Side-chain swaps in a minibinder against ribosomal RNA small subunit methyltransferase I

The starting design was an 80-residue minibinder, modelled with its β-sheet lying against a helical stretch of ribosomal RNA small subunit methyltransferase I from Chlamydiota. All structures and outcomes described here were predicted by computation, and none was measured experimentally.

Target sequence: MTLYLLPNLLGSNLDHSLFLPISVDHAVSTLDGLIAESEGGGRRYLKQFSTKKKPHEMPIALLKSSAQKNELDFLLEPVINGENWGVVSDCGLPCLADPGAALVRRARYHNLLVHTFSGPSSITHALVLSGLSGQSFHFHGYLPKEPKERAKTLKVYEKTLRTTHIFIEAPYRNLHTYQACLDTLKPTTLLSVATQLTTPEEWIQTAPISWWRTQKEISSKIMKKPTIFLFTAEK

Starting design: MNVEILENAQYYEDVARLLVRARGRIYYVMVARNDDGTYTLYYMEKGKVRVEAVVFTADGKVDMRDVAEVGLRVLDRLVQ

In silico complex, binder last:
Amino acid sequence: MTLYLLPNLLGSNLDHSLFLPISVDHAVSTLDGLIAESEGGGRRYLKQFSTKKKPHEMPIALLKSSAQKNELDFLLEPVINGENWGVVSDCGLPCLADPGAALVRRARYHNLLVHTFSGPSSITHALVLSGLSGQSFHFHGYLPKEPKERAKTLKVYEKTLRTTHIFIEAPYRNLHTYQACLDTLKPTTLLSVATQLTTPEEWIQTAPISWWRTQKEISSKIMKKPTIFLFTAEK
Amino acid sequence: MNVEILENAQYYEDVARLLVRARGRIYYVMVARNDDGTYTLYYMEKGKVRVEAVVFTADGKVDMRDVAEVGLRVLDRLVQ
Repeated sequence: MTLYLLPNLLGSNLDHSLFLPISVDHAVSTLDGLIAESEGGGRRYLKQFSTKKKPHEMPIALLKSSAQKNELDFLLEPVINGENWGVVSDCGLPCLADPGAALVRRARYHNLLVHTFSGPSSITHALVLSGLSGQSFHFHGYLPKEPKERAKTLKVYEKTLRTTHIFIEAPYRNLHTYQACLDTLKPTTLLSVATQLTTPEEWIQTAPISWWRTQKEISSKIMKKPTIFLFTAEK
Repeated sequence: MNVEILENAQYYEDVARLLVRARGRIYYVMVARNDDGTYTLYYMEKGKVRVEAVVFTADGKVDMRDVAEVGLRVLDRLVQ
């Protein structure tokens, strides 16, 4: 009957009632099953809520990163047959990228009801907190690992003016990506660095590259911590 | 074979979709034609957690009604 695109938290040990609307609690209470990235992640998600089945046996189906059309269609078979299923990612909004985006396309193909909710997304949280314009933005995912290719990529992005460029990095590489921005981007380009969003340790700063180049203690803010980088080139 | 089709099965050129009872349990079943001429049996017990997928050959059959019958015999053996 309905596929629910369920939001998840961005950090561990958070009370879901502070970040997820109560409409999520209502939807989860009606679920016949859950599509998740892992059984453990799905179980941890469901434990935060009251669920239809007692005692303890909510069905969880896995959405593999390699899933193709037939696998996606089969995951939807219960919904096609009138059941209510959720899909959740390990954090944030589900189905922003593949294979979840492809699952939604197959749900649309089958004329299923697809329902989403307000919830945390690290991309939009970082963007609003940065003060950089969101009227045109591009989420690039990860930068290349190789330093020369990373610098080339940053230069290409900087040529696209009036667009906020957003990218993430593995926590242990944060300092390399930070330094690449300082070494590569123009001194007038605005850089925002956002770390540990939605947690008590949340930190974000936005300034020109020239300002960042004068800062000495950034490593303690971002090293081995979940971090998002954003920049907008003015000219 | 101890597999009962419970509702109208749907047969397409390269896919069959079925709801079946086997061994007292209800399964969602889909049989799909692969590019190499083999077939994949997807099945999941209603109310359970695991989607299973098994590749099989259909003994030269190509019509999805016949292929699905082969797939259901495979299911019957798998869920004994």

The binder's Y28 and M30 (strand 2), Y42 and M44 (strand 3) and V51 (a loop) gathered around the target's F74. Y28 also lay along target E77, P78 and N81 and hydrogen-bonded to E83, while binder R17 formed a salt bridge with E77. At the margins, binder A32 met target N70, and binder V49 rested on target P59 and I60. Every swap below was made in the binder, starting from the best design so far.

1. V29→I + A32→L ranked far lower. On strand 2, V29 had only grazed target F74, and A32 had sat against target N70. Both side chains grew, but the variant could not be placed on the target with confidence, leaving the cause uncertain.

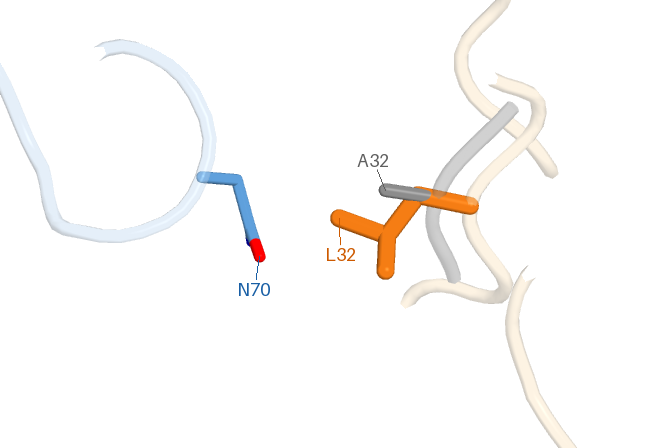
A32→L beside target N70, with the old side chain in gray, the new one in orange and target residues in blue. Throughout, dashed lines are the polar contacts of just the one model drawn; the text counts only contacts that most of the models share.

2. G47→Y + K48→I scored far below the starting design. Both loop residues had brushed target P59, and no reliable pose remained. Glycine permits backbone angles that other residues resist, so tyrosine may have distorted the loop.

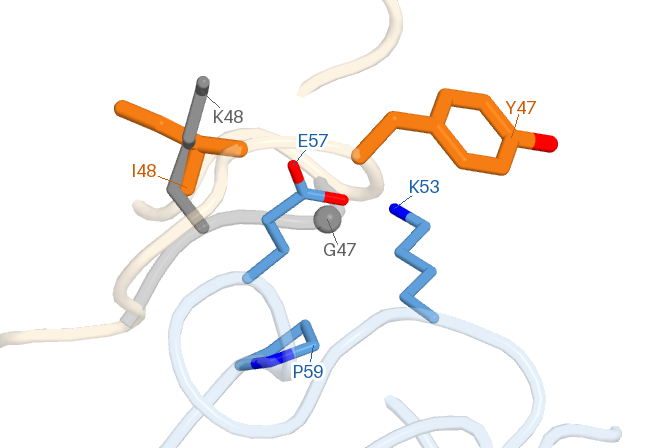
G47→Y + K48→I near target K53, E57 and P59.

3. A32→H + V49→F was predicted to weaken binding. The original residues had met target N70 and the P59–I60 pair, respectively. Rings might have crowded either margin, but the placement was too uncertain to tell.

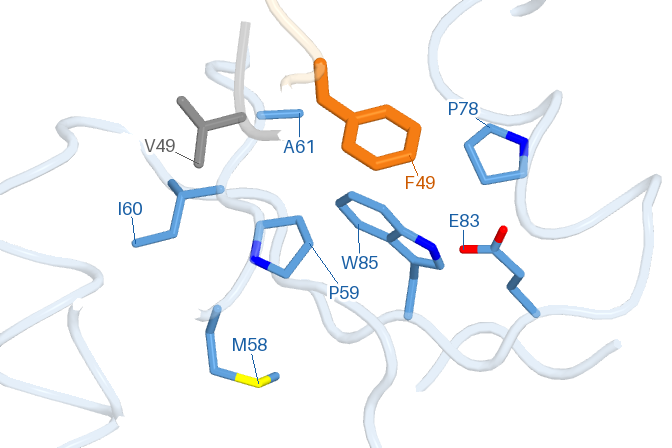
V49→F among target residues including P59, I60, A61 and W85.

4. Y28→H + K46→R was expected to give a much weaker binder. No dependable complex emerged. K46, in a loop, had scarcely reached target E83, and arginine kept its charge. The likelier cause was the shorter histidine, which may not reproduce both tyrosine's broad helix contact and its hydrogen bond to E83.

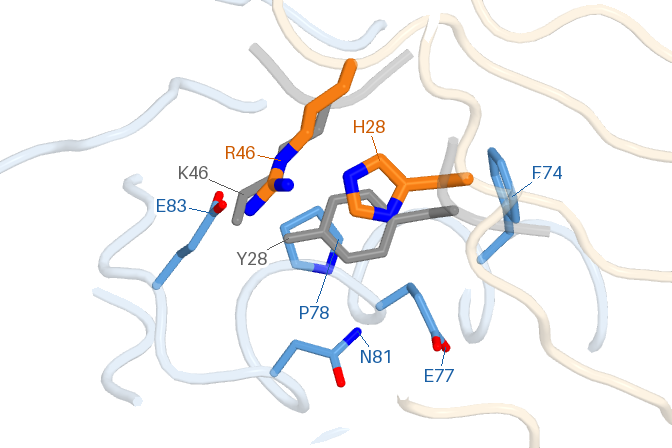
Y28→H + K46→R with target F74, E77, P78, N81 and E83.

5. A32→Y + Y42→H ranked about level with the starting design, which was retained. Y32 still met target N70, while H42 kept tyrosine's contacts with target E71 and F74 but lost N70. A smaller ring at 42 thus seemed tolerable in this pairing, and bulk at 32 could not alone explain the earlier losses.

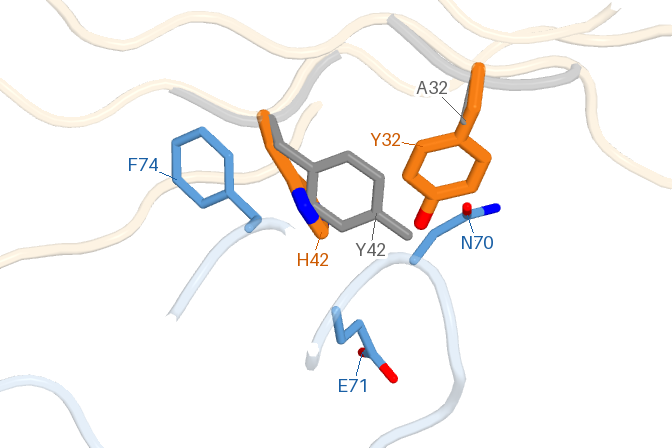
A32→Y + Y42→H against target N70, E71 and F74.

6. Y42→N + K48→V fell far down the ranking. Y42 had covered target N70, E71 and F74, whereas K48 was peripheral. The variant lacked a trustworthy pose, perhaps because a short amide offers F74 little of the flat surface that a ring provides.

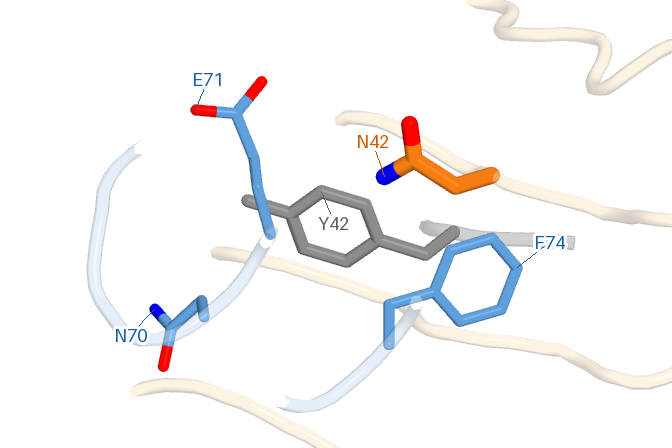
Y42→N beside target N70, E71 and F74.

7. G47→I + K48→M was predicted to weaken binding sharply. Light contacts with target P59 gave way to an uncertain placement. As in trial 2, the loop lost both a flexible glycine and a charged lysine, and either loss could have mattered.

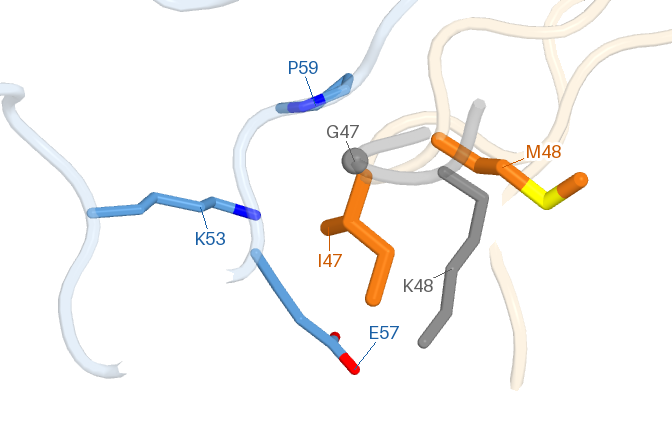
G47→I + K48→M laid onto the earlier design's pose, near target K53, E57 and P59.

8. Y42→E + R50→S scored far lower. The loop residue R50 had held no lasting target contact, which pointed toward position 42. No convincing pose was obtained, but glutamate would plausibly be repelled by target E71 and pair poorly with the nonpolar F74.

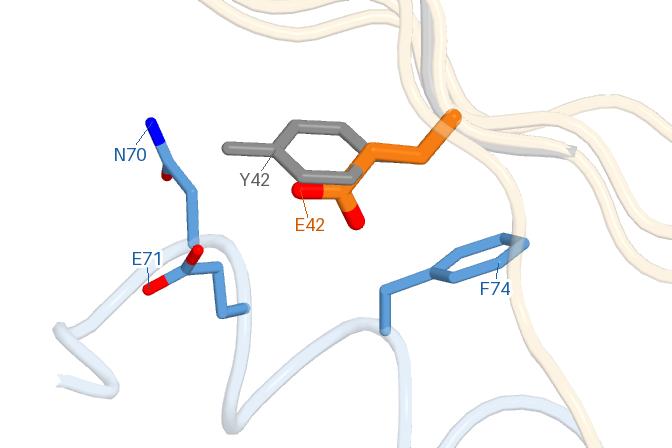
Y42→E laid onto the earlier design's pose, beside target N70, E71 and F74.

9. A32→G + Y43→R ranked well below the starting design. Glycine removed the methyl group that had met target N70, and Y43 on strand 3 had only skimmed target F74. The swaps may have unsettled the sheet itself, although there was no reliable complex to inspect.

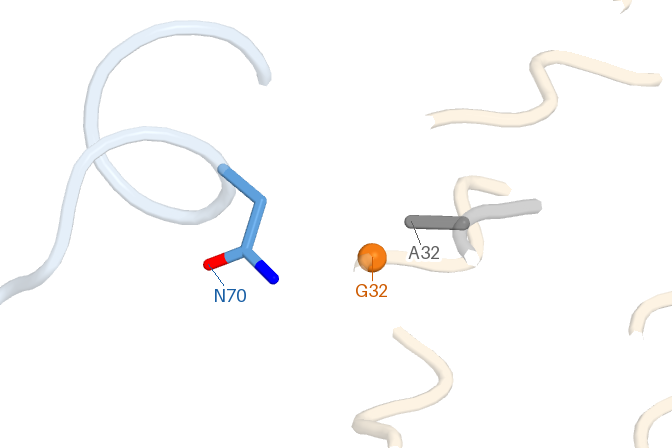
A32→G next to target N70.

10. With M30→K + R50→H, a far weaker binder was expected. Methionine had lain against target N70 and F74, while R50 had no regular partner. The pose became unreliable, possibly because lysine brought a charge into the greasy cluster around F74.

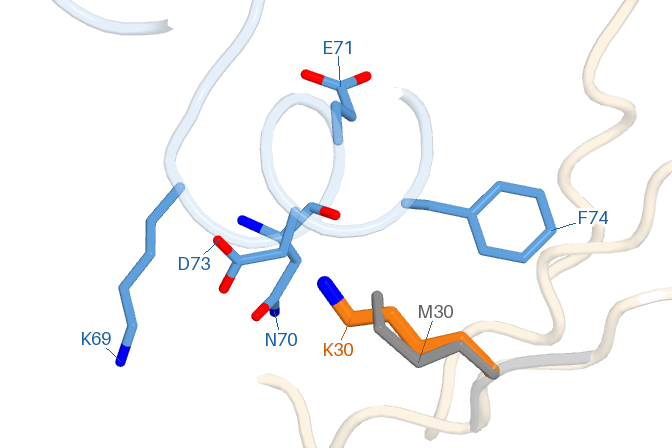
M30→K laid onto the earlier design's pose, near target residues including N70, D73 and F74.

11. Y12→D + V55→T ranked higher and became the best design so far, so both swaps were carried forward. Neither position 12, in a loop, nor position 55, on strand 4, held a persistent target contact before or after. Both became more polar, but the contacts did not explain the gain.

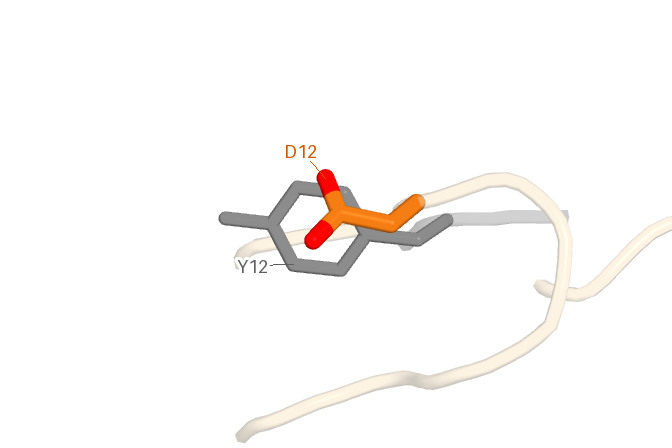
Y12→D, with no target residue close enough to be drawn.

12. M30→E + G47→W scored far below the trial 11 design. M30 had covered target N70 and F74, and G47 had lightly touched target K53 and P59. The variant had no secure placement, which might reflect a charge beside F74, a bulky ring in the loop, or both.

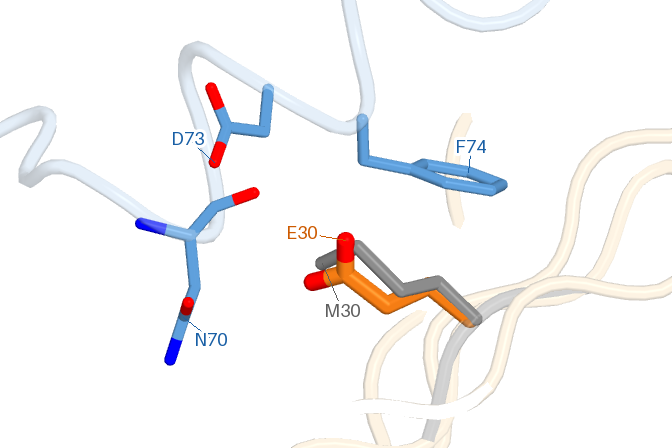
M30→E laid onto the earlier design's pose, near target N70, D73 and F74.

13. For Y28→V + M30→F, predicted binding weakened greatly. Both original residues had touched target F74, and no credible pose survived their replacement. Valine could not supply the hydrogen bond to target E83, and a rigid phenylalanine may have fitted less readily than the pliable methionine.

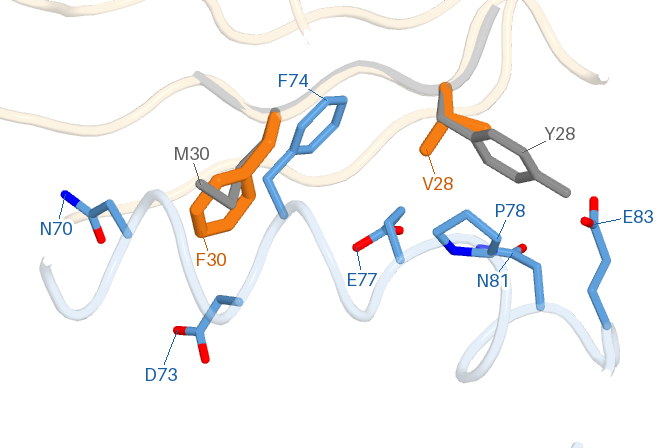
Y28→V + M30→F laid onto the earlier design's pose, with target residues including N70, F74, P78 and E83.

14. Y42→I + V51→E ranked far lower. These swaps also altered neighbours of target F74, removing a ring and introducing a charge. Either could have disrupted the nonpolar cluster, though the resulting pose was too doubtful to show it.

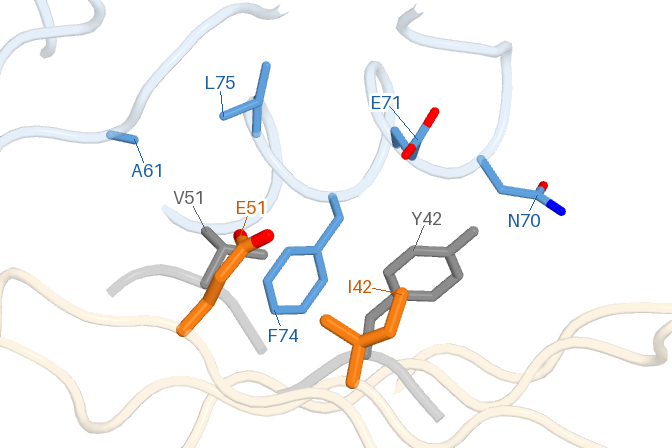
Y42→I + V51→E near target A61, N70, E71, F74 and L75.

15. D14→S + V49→G was predicted to strengthen binding greatly, and both swaps were carried into the new best design so far. Loop position 14 had no sustained target contact in either form. V49 had pressed on target P59, whereas G49 lightly skirted P59, I60, A61 and W85. Glycine may have let the loop settle closer, but its effect was not separated from that of S14.

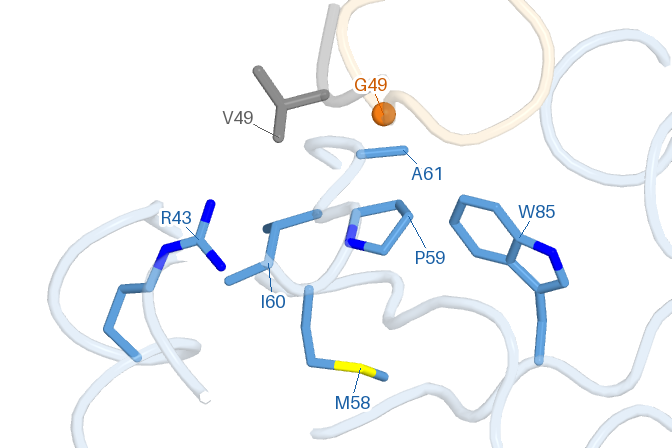
V49→G among target residues including P59, I60, A61 and W85.

16. Y42→A + M44→F scored far below the trial 15 design. A42 kept target F74 but lost N70 and E71. F44 retained methionine's contacts with target F74 and P78 and added W85, and binder R50 gained a salt bridge with target E39. These additions apparently failed to offset the lost ring, unless F44 was itself a poor fit.

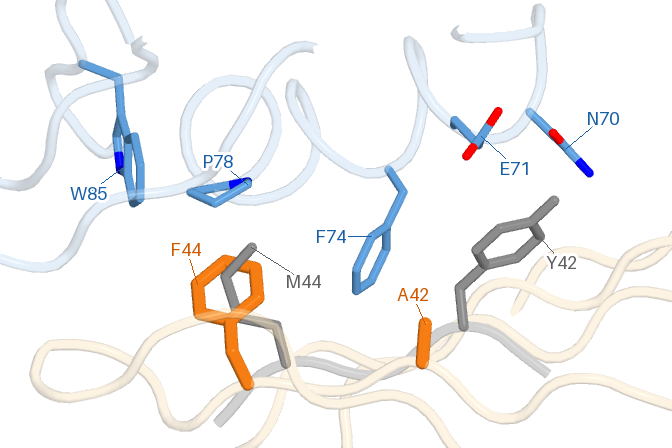
Y42→A + M44→F with target N70, E71, F74, P78 and W85.

17. Y28→F + K46→N was expected to make a much weaker binder. F28 still lay along target F74, E77, P78 and N81, but lost its contact and hydrogen bond with E83. N46 brushed that glutamate as lysine had. The missing hydroxyl was the likeliest cause, although losing a positive charge near E83 may have contributed.

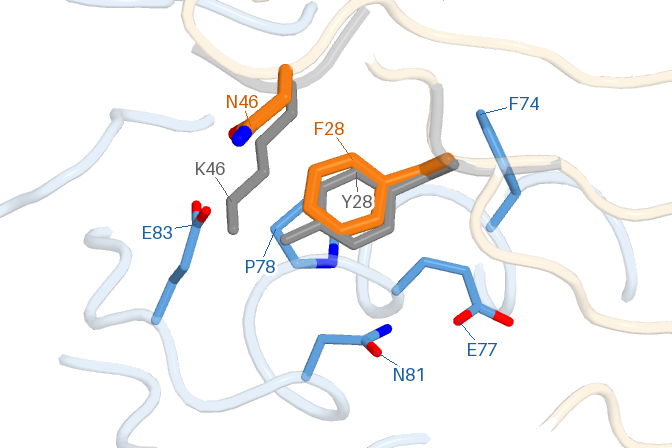
Y28→F + K46→N beside target F74, E77, P78, N81 and E83.

The best design overall was that of trial 15, carrying Y12→D + D14→S + V49→G + V55→T, and it ranked far above the start.

Final design: MNVEILENAQYDESVARLLVRARGRIYYVMVARNDDGTYTLYYMEKGKGRVEAVTFTADGKVDMRDVAEVGLRVLDRLVQ

Its confidently predicted interface preserved the cluster around target F74. In addition, binder N8 hydrogen-bonded to target N81, R17 rested against target I80, and the backbone of G47 hydrogen-bonded to target K53.

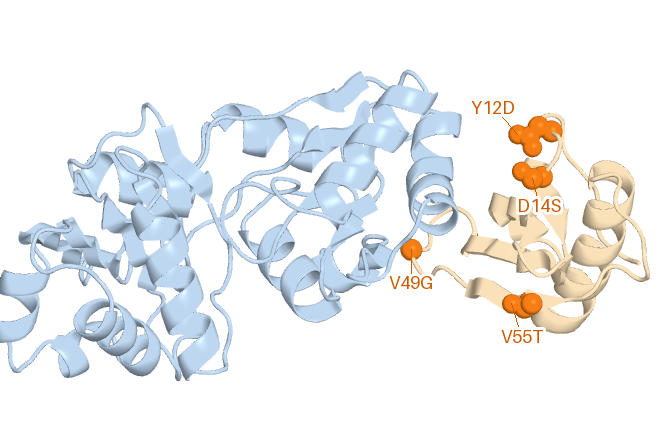
The whole final complex, with the target in pale blue, the binder in pale orange and side chains that differ from the start as orange spheres.

For this target, the predictions favored an uncharged, largely nonpolar cradle for F74, built from binder Y28, M30, Y42, M44 and V51. Position 28 did best as tyrosine, whose hydroxyl reached target E83, and position 42 appeared to need a ring, either tyrosine or, alongside Y32, histidine. Binder R17 supplied a positive partner for target E77, though it was never varied. The loop facing target K53 and P59 fared best with glycine at 47 and 49. The changes to avoid were charges at 30, 42 or 51, loss of the hydroxyl at 28 or the ring at 42, and bulk in that loop. Because every swap was tested in a pair, each of these preferences remains an inference.